Scientist: The target is GTP pyrophosphokinase from Enterobacteriaceae: MPACCQPIPGDEIVGFITQGRGISVHRADCDQLAELQSHAPERIVDAVWGESYSAGYSLVVRVEANDRSGLLRDITTILANEKVNVLGVASRSDTRQQLATIDMTIEIYNLQVLGRVLGKLNQVPDVIDARRLHGG

The starting minibinder is: MTKKQYEKLIKILKELRKKLEEFVENPSPKTRLEIHKVLKKFGKHVFKNGLDKYNEKLMKDLMYYFYKAMANPPGKIFAKRFIKILDKIIN

Backbone model:
């Protein structure tokens, strides 16, 4: 899998024919793919995933929020209710502006669960944005 | 869902369709961000007010595309497919 975007099953993907006639697979939103499309559009091919994986996928979700008491509890309650395994948490606070950035490394088994989690996280009071990080 | 809630849903879906079209015509981080903003507005509406069970199949398809777009910023092909689903609801 290419290091630039690390696609997982369920991601929208595009293939690129390399000079060795292999195909590198990229996420459709990959910045490196956009550069490749600009210079060699004729090498762009449709790509699809094979059969569904049953193994979990590790990725990073970033939550940007106005910092407050109970913020992390509200976030982790959503993850727990969706039965999402949290592998790591890194937080950063700007106490001057009362802003928090929380990067969570999570394990999921399909993108529908991820999409539902992100949708719910974006509804948490004081959350400004919750999204999957690129390369994660 | 009240009539006013439904009318607001349709306005949000029309806005989403417009942003998806703008992205298809000019794929860029800016046009992807605009889609994301409207997706958040859609999510707020749906999670607060629920979905119309009257057309369960079409609403299930809508939520599938919403969840996929939240999990992974859309590419051009996905955006075109999303527009087709929206047209079935709006028209």
């Amino acid at each position: 899998m290419p290091a630039c975007c690390q696609p997982i099953p369920g991601d929208e993907i595009v293939g690129f024919i390399t000079q060795g006639r292999g195909i590198s697979v990229h996420r459709a939103d990959c910045d490196q793919l956009a550069e490749l499309q600009s210079h060699a559009p004729e090498r762009i091919v449709d790509a699809v995933w094979g059969e569904s994986y049953s193994a979990g996928y590790s990725l990073v979700v970033r939550v940007e929020a106005n910092d407050r008491s109970g913020l992390l509890r509200d976030i982790t309650t959503i993850l727990a209710n969706e039965k999402v395994n949290v592998l790591g948490v890194a937080s950063r606070s700007d106490t001057r502006q009362q802003l928090a950035t929380i990067d969570m490394t999570i394990e999921i088994y399909n993108l529908q669960v991820l999409g539902r989690v992100l949708g719910k996280l974006n509804q948490v009071p004081d959350v400004i944005d919750a999204r999957r990080l690129h390369g994660g | 869902m009240t009539k006013k809630q439904y009318e607001k849903l349709i306005k949000i879906l029309k806005e989403l369709r417009k942003k998806l079209e703008e992205f298809v015509e000019n794929p860029s981080p800016k046009t992807r961000l605009e889609i994301h903003k409207v997706l958040k507005k859609f999510g707020k509406h749906v999670f607060k007010n629920g979905l119309d069970k009257y057309n369960e199949k079409l609403m299930k398809d809508l939520m599938y595309y919403f969840y996929k777009a939240m999990a992974n910023p859309p590419g051009k092909i996905f955006a075109k497919r999303f527009i087709k689903i929206l047209d079935k609801i709006i028209n």

Colleague: All structures and binding outcomes here are computed, so experiments might show something different.

Scientist: Could the binder mutation Y67E weaken the interaction with the target?

Colleague: Yes, it likely weakens it greatly. Y67, on binder helix 3, lies against target Q112, G115 and R116. With glutamate, no reliable binding arrangement emerges, perhaps because a short, charged side chain cannot cover that helical surface as the ring does.

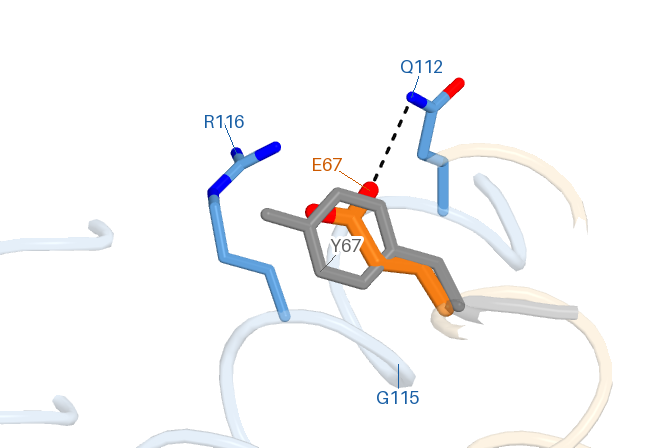
Y67E beside target Q112, G115 and R116, with the old side chain gray, the new one orange and target residues blue. Throughout, dashed lines are the polar contacts of just the one model drawn; the discussion ignores those that don't recur across predictions.

Scientist: True or false: with F78L, the binder no longer binds as well as the starting design.

Colleague: False; predicted binding is about the same. This helix 4 residue hydrogen-bonds to target E12 through its backbone, which leucine does too. Binder Y64 loses its hydrogen bond to target Q112, and binder N72 its contact with target D11, at no evident cost. The mutation is not kept.

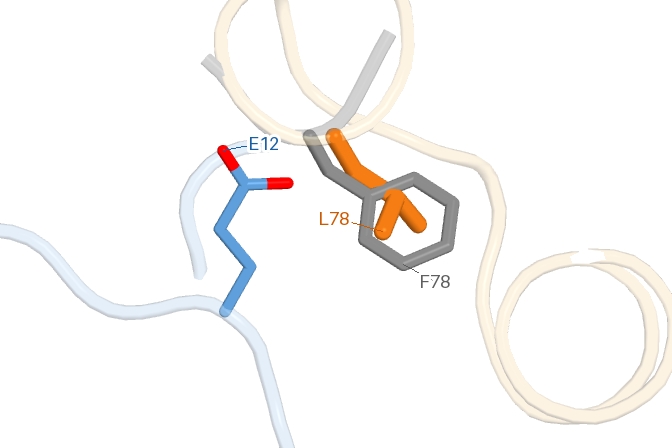
F78L beside target E12.

Scientist: If the starting design acquires Y67K, which direction would binding move?

Colleague: Probably nowhere, so tyrosine stays. However, the binder sits differently: lysine leaves the target's Q112 patch to rest against target N66 and Q98, hydrogen-bonding to the backbones of Q97 and Q98. A similar outcome therefore need not mean that lysine does the tyrosine's job.

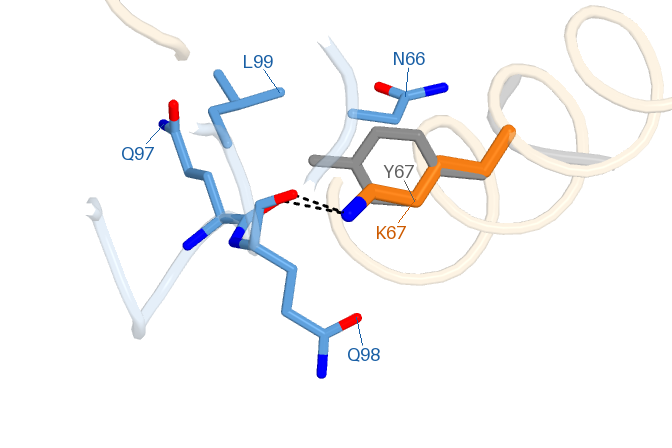
Y67K near target N66, Q97 and Q98, with the old binder overlaid on the new pose.

Scientist: Is it true that the N72E/F78L mutant binds more poorly than the starting design?

Colleague: Yes, that is the prediction. Binder loop residue N72 touches target D11 and hydrogen-bonds to target R27; glutamate makes a salt bridge with R27 instead. The binder shifts, its R32 and P73 lose their target contacts, and position 78 trades target E12 for D29. Binder K68 pairs with D11 but nears the like-charged R27. Since F78L alone is neutral, N72E or the combination seems responsible.

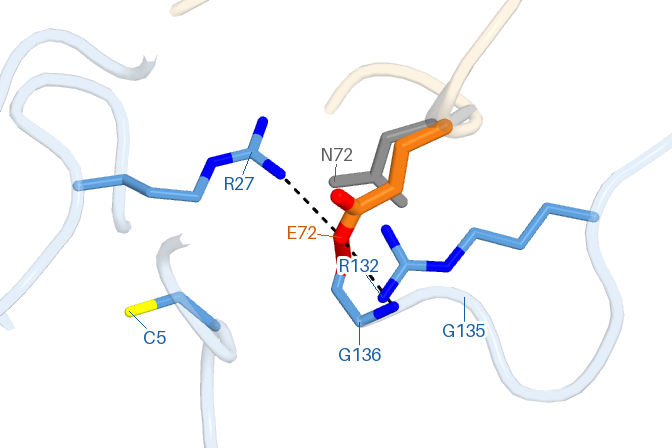
N72E near target R27 and R132, with the old binder overlaid on the new pose.

Scientist: Would ordering A71T give me a better binder than I have now?

Colleague: No, one predicted to be much worse. A71, on binder helix 3, nestles against target L111 and L114, and the mutant has no dependable placement. Threonine's branched, partly polar side chain probably fits this snug hydrophobic spot poorly.

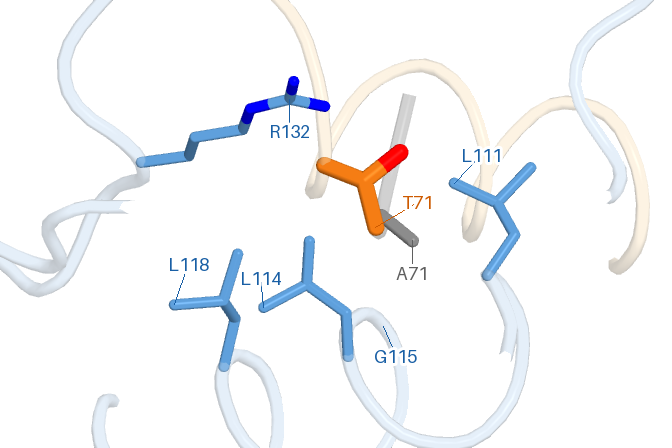
A71T beside target L111 and L114.

Scientist: Could N72Y weaken the interaction?

Colleague: Yes, it likely weakens it severely. Asparagine fits beside target D11 and R27, whereas tyrosine leaves the binder's position uncertain. A large ring may crowd this polar site.

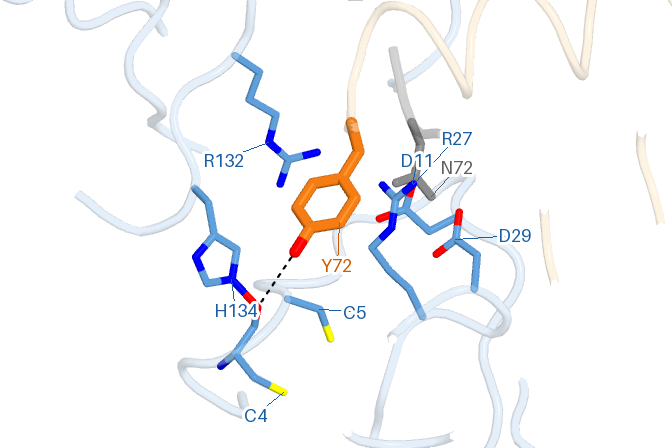
N72Y beside target D11, R27 and R132.

Scientist: True or false: with A71L, the binder no longer binds as well as the starting design.

Colleague: True, it is expected to bind far less well. Alanine's fit against target L111 and L114 gives way to an uncertain complex. Leucine is hydrophobic yet fails like threonine, which suggests that size is the constraint.

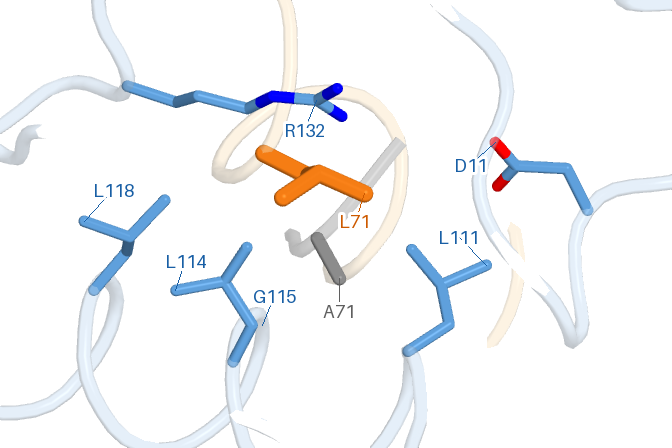
A71L beside target L111, L114 and L118.

Scientist: Suppose the starting design acquires R32Y. Which way would binding move?

Colleague: Sharply downward, most likely. R32, on binder helix 2, hydrogen-bonds to the backbone of target A28 and lies against D29. The tyrosine mutant finds no convincing fit. Arginine's reach and positive charge plausibly suit this acidic loop better than a rigid, neutral ring.

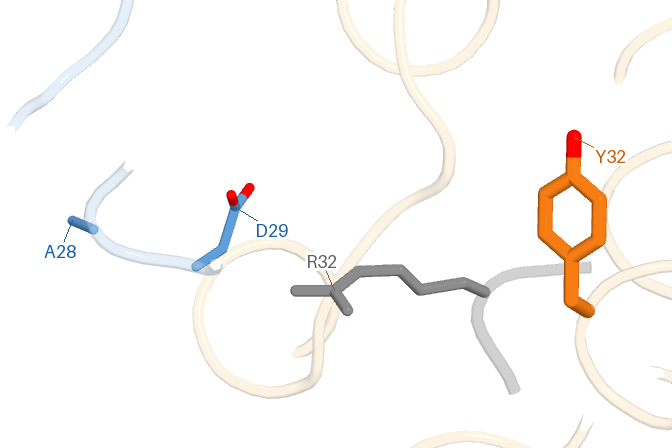
R32Y beside target A28 and D29.

Scientist: In your opinion, does the P74N mutant bind more poorly than the starting design?

Colleague: Yes, far more poorly in the predictions, with no trustworthy placement. Binder P74 only grazes target E12, so contacts do not explain this. Proline restricts the backbone and may hold the loop in shape for its neighbors.

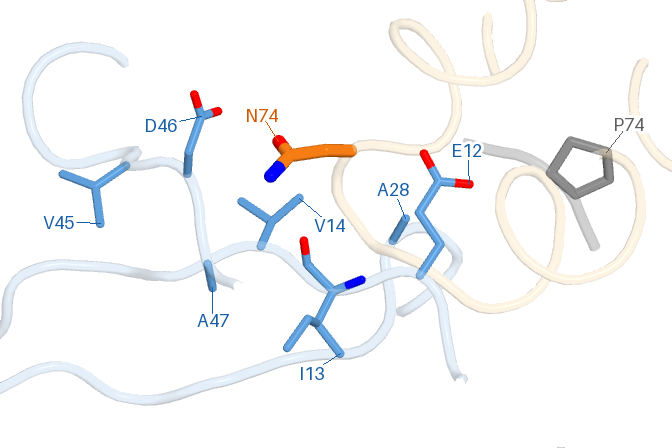
P74N near target E12 and A28, with the mutant overlaid on the earlier pose.

Scientist: Would ordering Y64L give me a better binder?

Colleague: Yes, it is predicted to be better, and it becomes the best design so far. On binder helix 3, leucine still leans on target Q112, although the backbone hydrogen bond to that residue disappears. The contacts offer no clear reason for the gain.

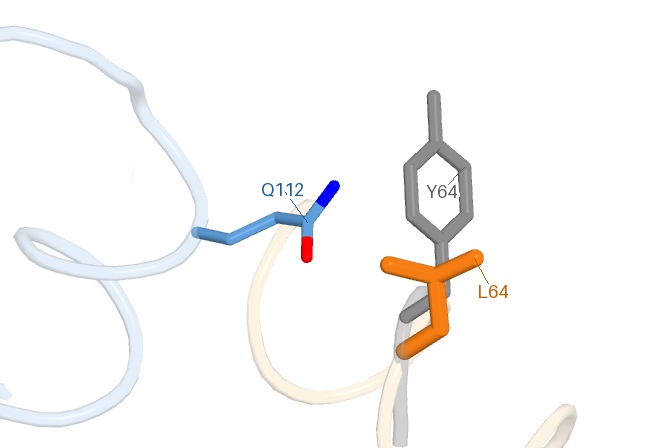
Y64L beside target Q112.

Scientist: Could adding H36Y to that design weaken the interaction?

Colleague: Unlikely; it should stay similar. H36, on binder helix 2, hydrogen-bonds to target D129. Tyrosine keeps that bond, rests against target D129 and R131, and bonds to the backbone of A130. Elsewhere, binder N72 regains its bond to target R27, while binder M70 loses target G115. The added contacts bring no clear benefit, and histidine stays.

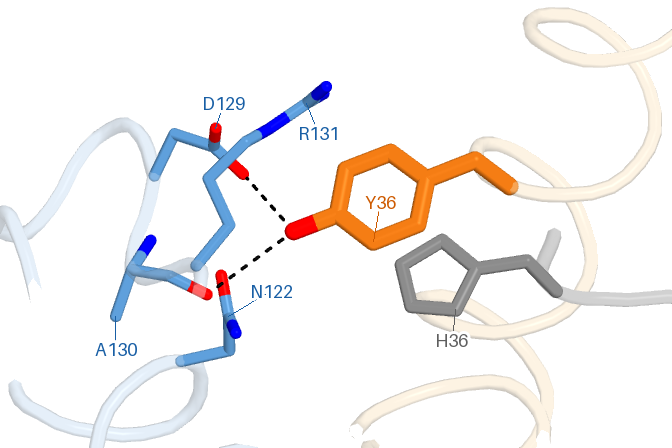
H36Y beside target D129, A130 and R131.

Scientist: True or false: with K44H, the binder no longer binds as well as the best design so far.

Colleague: False; it should bind about as well. The backbone at this helix 2 position hydrogen-bonds to target Q123 either way. Histidine adds a side-chain bond to Q123, and binder P73 reaches target H134. The new bond may merely replace one with water. Lysine is retained.

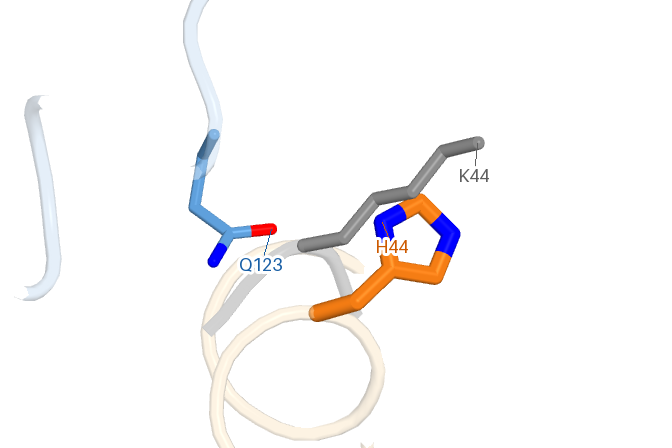
K44H beside target Q123.

Scientist: If the best design so far acquires K68N, which direction would binding move?

Colleague: Downward, most likely, so it is not adopted. In this design K68, on binder helix 3, has no consistent target partner, while asparagine touches target L111. Binder N72 gains contact with target R27, and binder M70 loses target G115. These mixed changes do not clearly explain the decline.

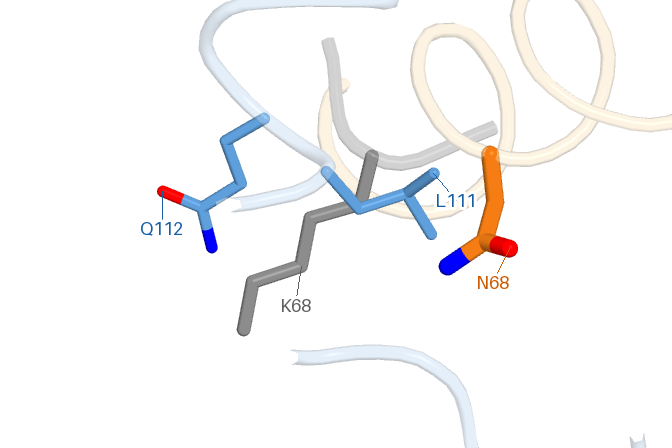
K68N beside target L111 and Q112.

Scientist: Is it true that the G75R mutant binds more poorly than the best design so far?

Colleague: Yes, predicted binding is far poorer. G75, in the binder's loop, only brushes target E12 and A28. Arginine instead hydrogen-bonds to the backbone of target C4 and lies against C5. The loop may need glycine's small size or backbone freedom more than it needs those contacts.

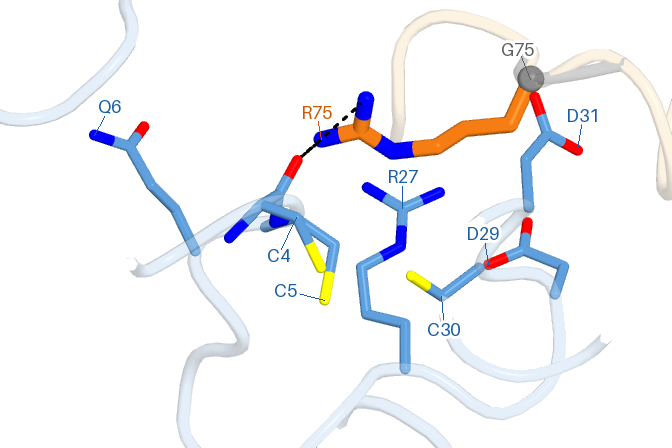
G75R near target C4 and C5, with the old binder overlaid on the new pose.

Scientist: Would ordering N72S give me a better binder than I have now?

Colleague: Yes, by prediction, and Y64L/N72S becomes the best design so far. Serine keeps the contact with target D11 and adds a hydrogen bond to it. Other hydrogen bonds appear, from binder K68 to the target G10 backbone, and from the backbones of binder A71 and I77 to target R132 and E12, respectively. A small polar residue may let the loop settle in a way that glutamate and tyrosine do not.

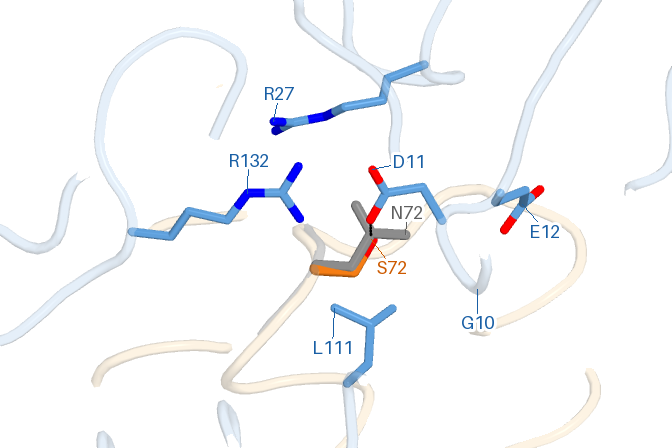
N72S beside target G10, D11, E12 and R132.

Scientist: Could K40D/I77M weaken that design's interaction with the target?

Colleague: Yes, it likely weakens it greatly, leaving no credible complex. K40, on binder helix 2, touches target N122, hydrogen-bonds to the I128 backbone and forms a salt bridge with D129. Aspartate is shorter and would be expected to repel D129. Binder I77 bonds to target E12 through its backbone, so K40D is the likelier cause, but neither mutation is tested alone.

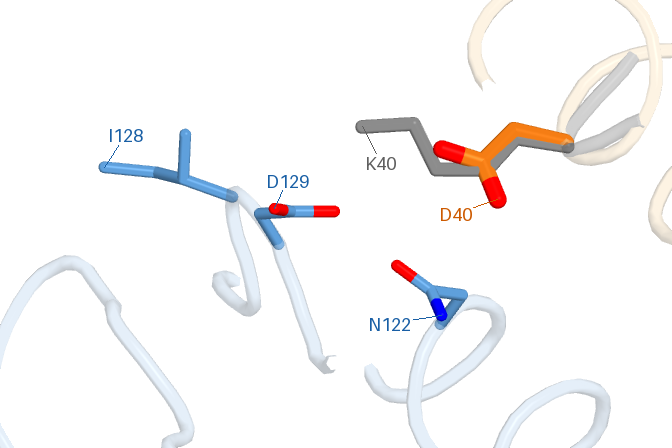
K40D near target N122, I128 and D129, with the mutant overlaid on the earlier pose.

Scientist: True or false: with Y67F, the binder no longer binds as well as the best design so far.

Colleague: True, computed binding is much weaker. Yet phenylalanine covers the same target residues, Q112, G115 and R116. Only the hydroxyl is missing, so it seems to matter in this arrangement, though the contacts do not show why.

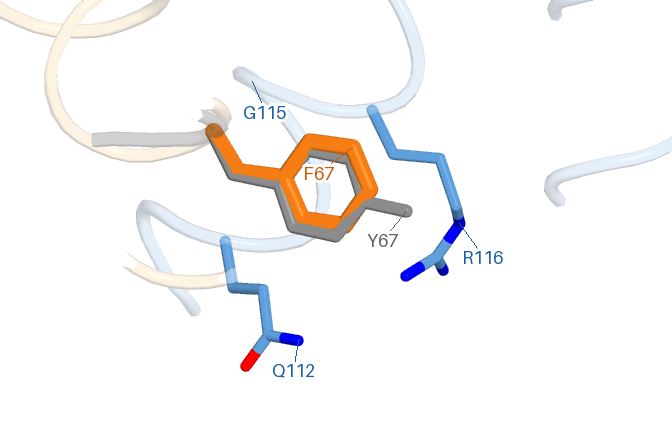
Y67F beside target Q112, G115 and R116.

Scientist: Imagine the best design so far acquires M70D. Where would binding go?

Colleague: Steeply downward, most likely. M70, on binder helix 3, lies over target G115 and L118, and the mutant cannot be placed with confidence. Burying a charge against that nonpolar surface is probably costly.

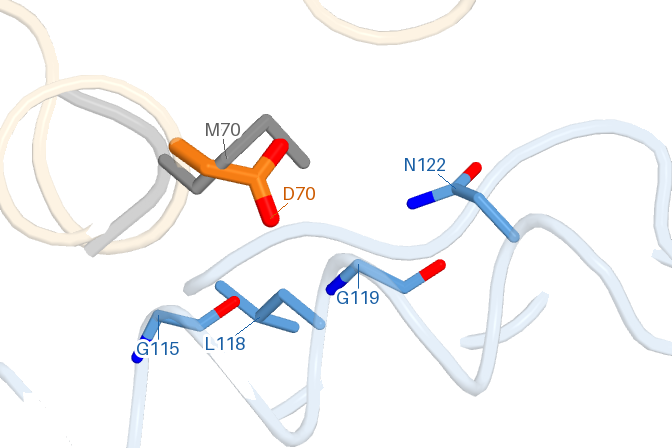
M70D near target G115 and L118, with the mutant overlaid on the earlier pose.

Scientist: Is it true that the L64Y/K68N mutant binds more poorly than the best design so far?

Colleague: No, it is predicted to bind more strongly, and both mutations are kept. The restored tyrosine recovers the backbone hydrogen bond to target Q112. Asparagine gives up lysine's bond to target G10 and only skims G10, L111 and Q112, while the backbone of binder K76 gains a bond to target E12. Earlier, Y64 and N68 were each less favorable, so their effects apparently depend on each other or on binder S72. Neither can take the credit alone.

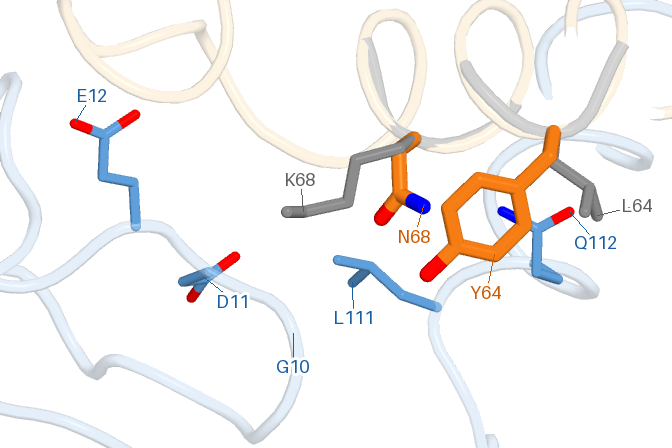
L64Y/K68N beside target G10, E12, L111 and Q112.

Scientist: Which design is best overall?

Colleague: That last one, predicted to bind far better than the start. With position 64 back to tyrosine, it differs only by K68N/N72S: MTKKQYEKLIKILKELRKKLEEFVENPSPKTRLEIHKVLKKFGKHVFKNGLDKYNEKLMKDLMYYFYNAMASPPGKIFAKRFIKILDKIIN

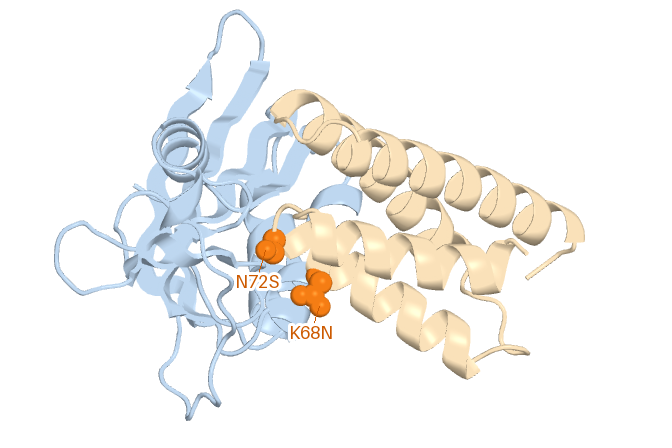
The final complex, with the target pale blue, the binder pale orange and the side chains changed by K68N/N72S as orange spheres.

Scientist: So what does this target want from a binder?

Colleague: Against the target helix running from L111 to Q123, the predictions favor binder Y67 with its hydroxyl, a nonpolar M70 and a tiny A71. Binder F47 also covers that helix, though it is never varied. Positions 64 and 68 are best judged together, with tyrosine and asparagine favored alongside S72.

On binder helix 2, they favor long, positive side chains, R32 by target D29 and probably K40 by target D129, while histidine or tyrosine serves at 36. In the binder's loop, they favor a small, polar S72 bonding to target D11, with P74 and G75 preserved and the backbone from 75 to 78 bonding to target E12.

They disfavor acidic residues at binder positions 67 and 70, probably also at 40 and 72, and added bulk at 71, 72 or 75.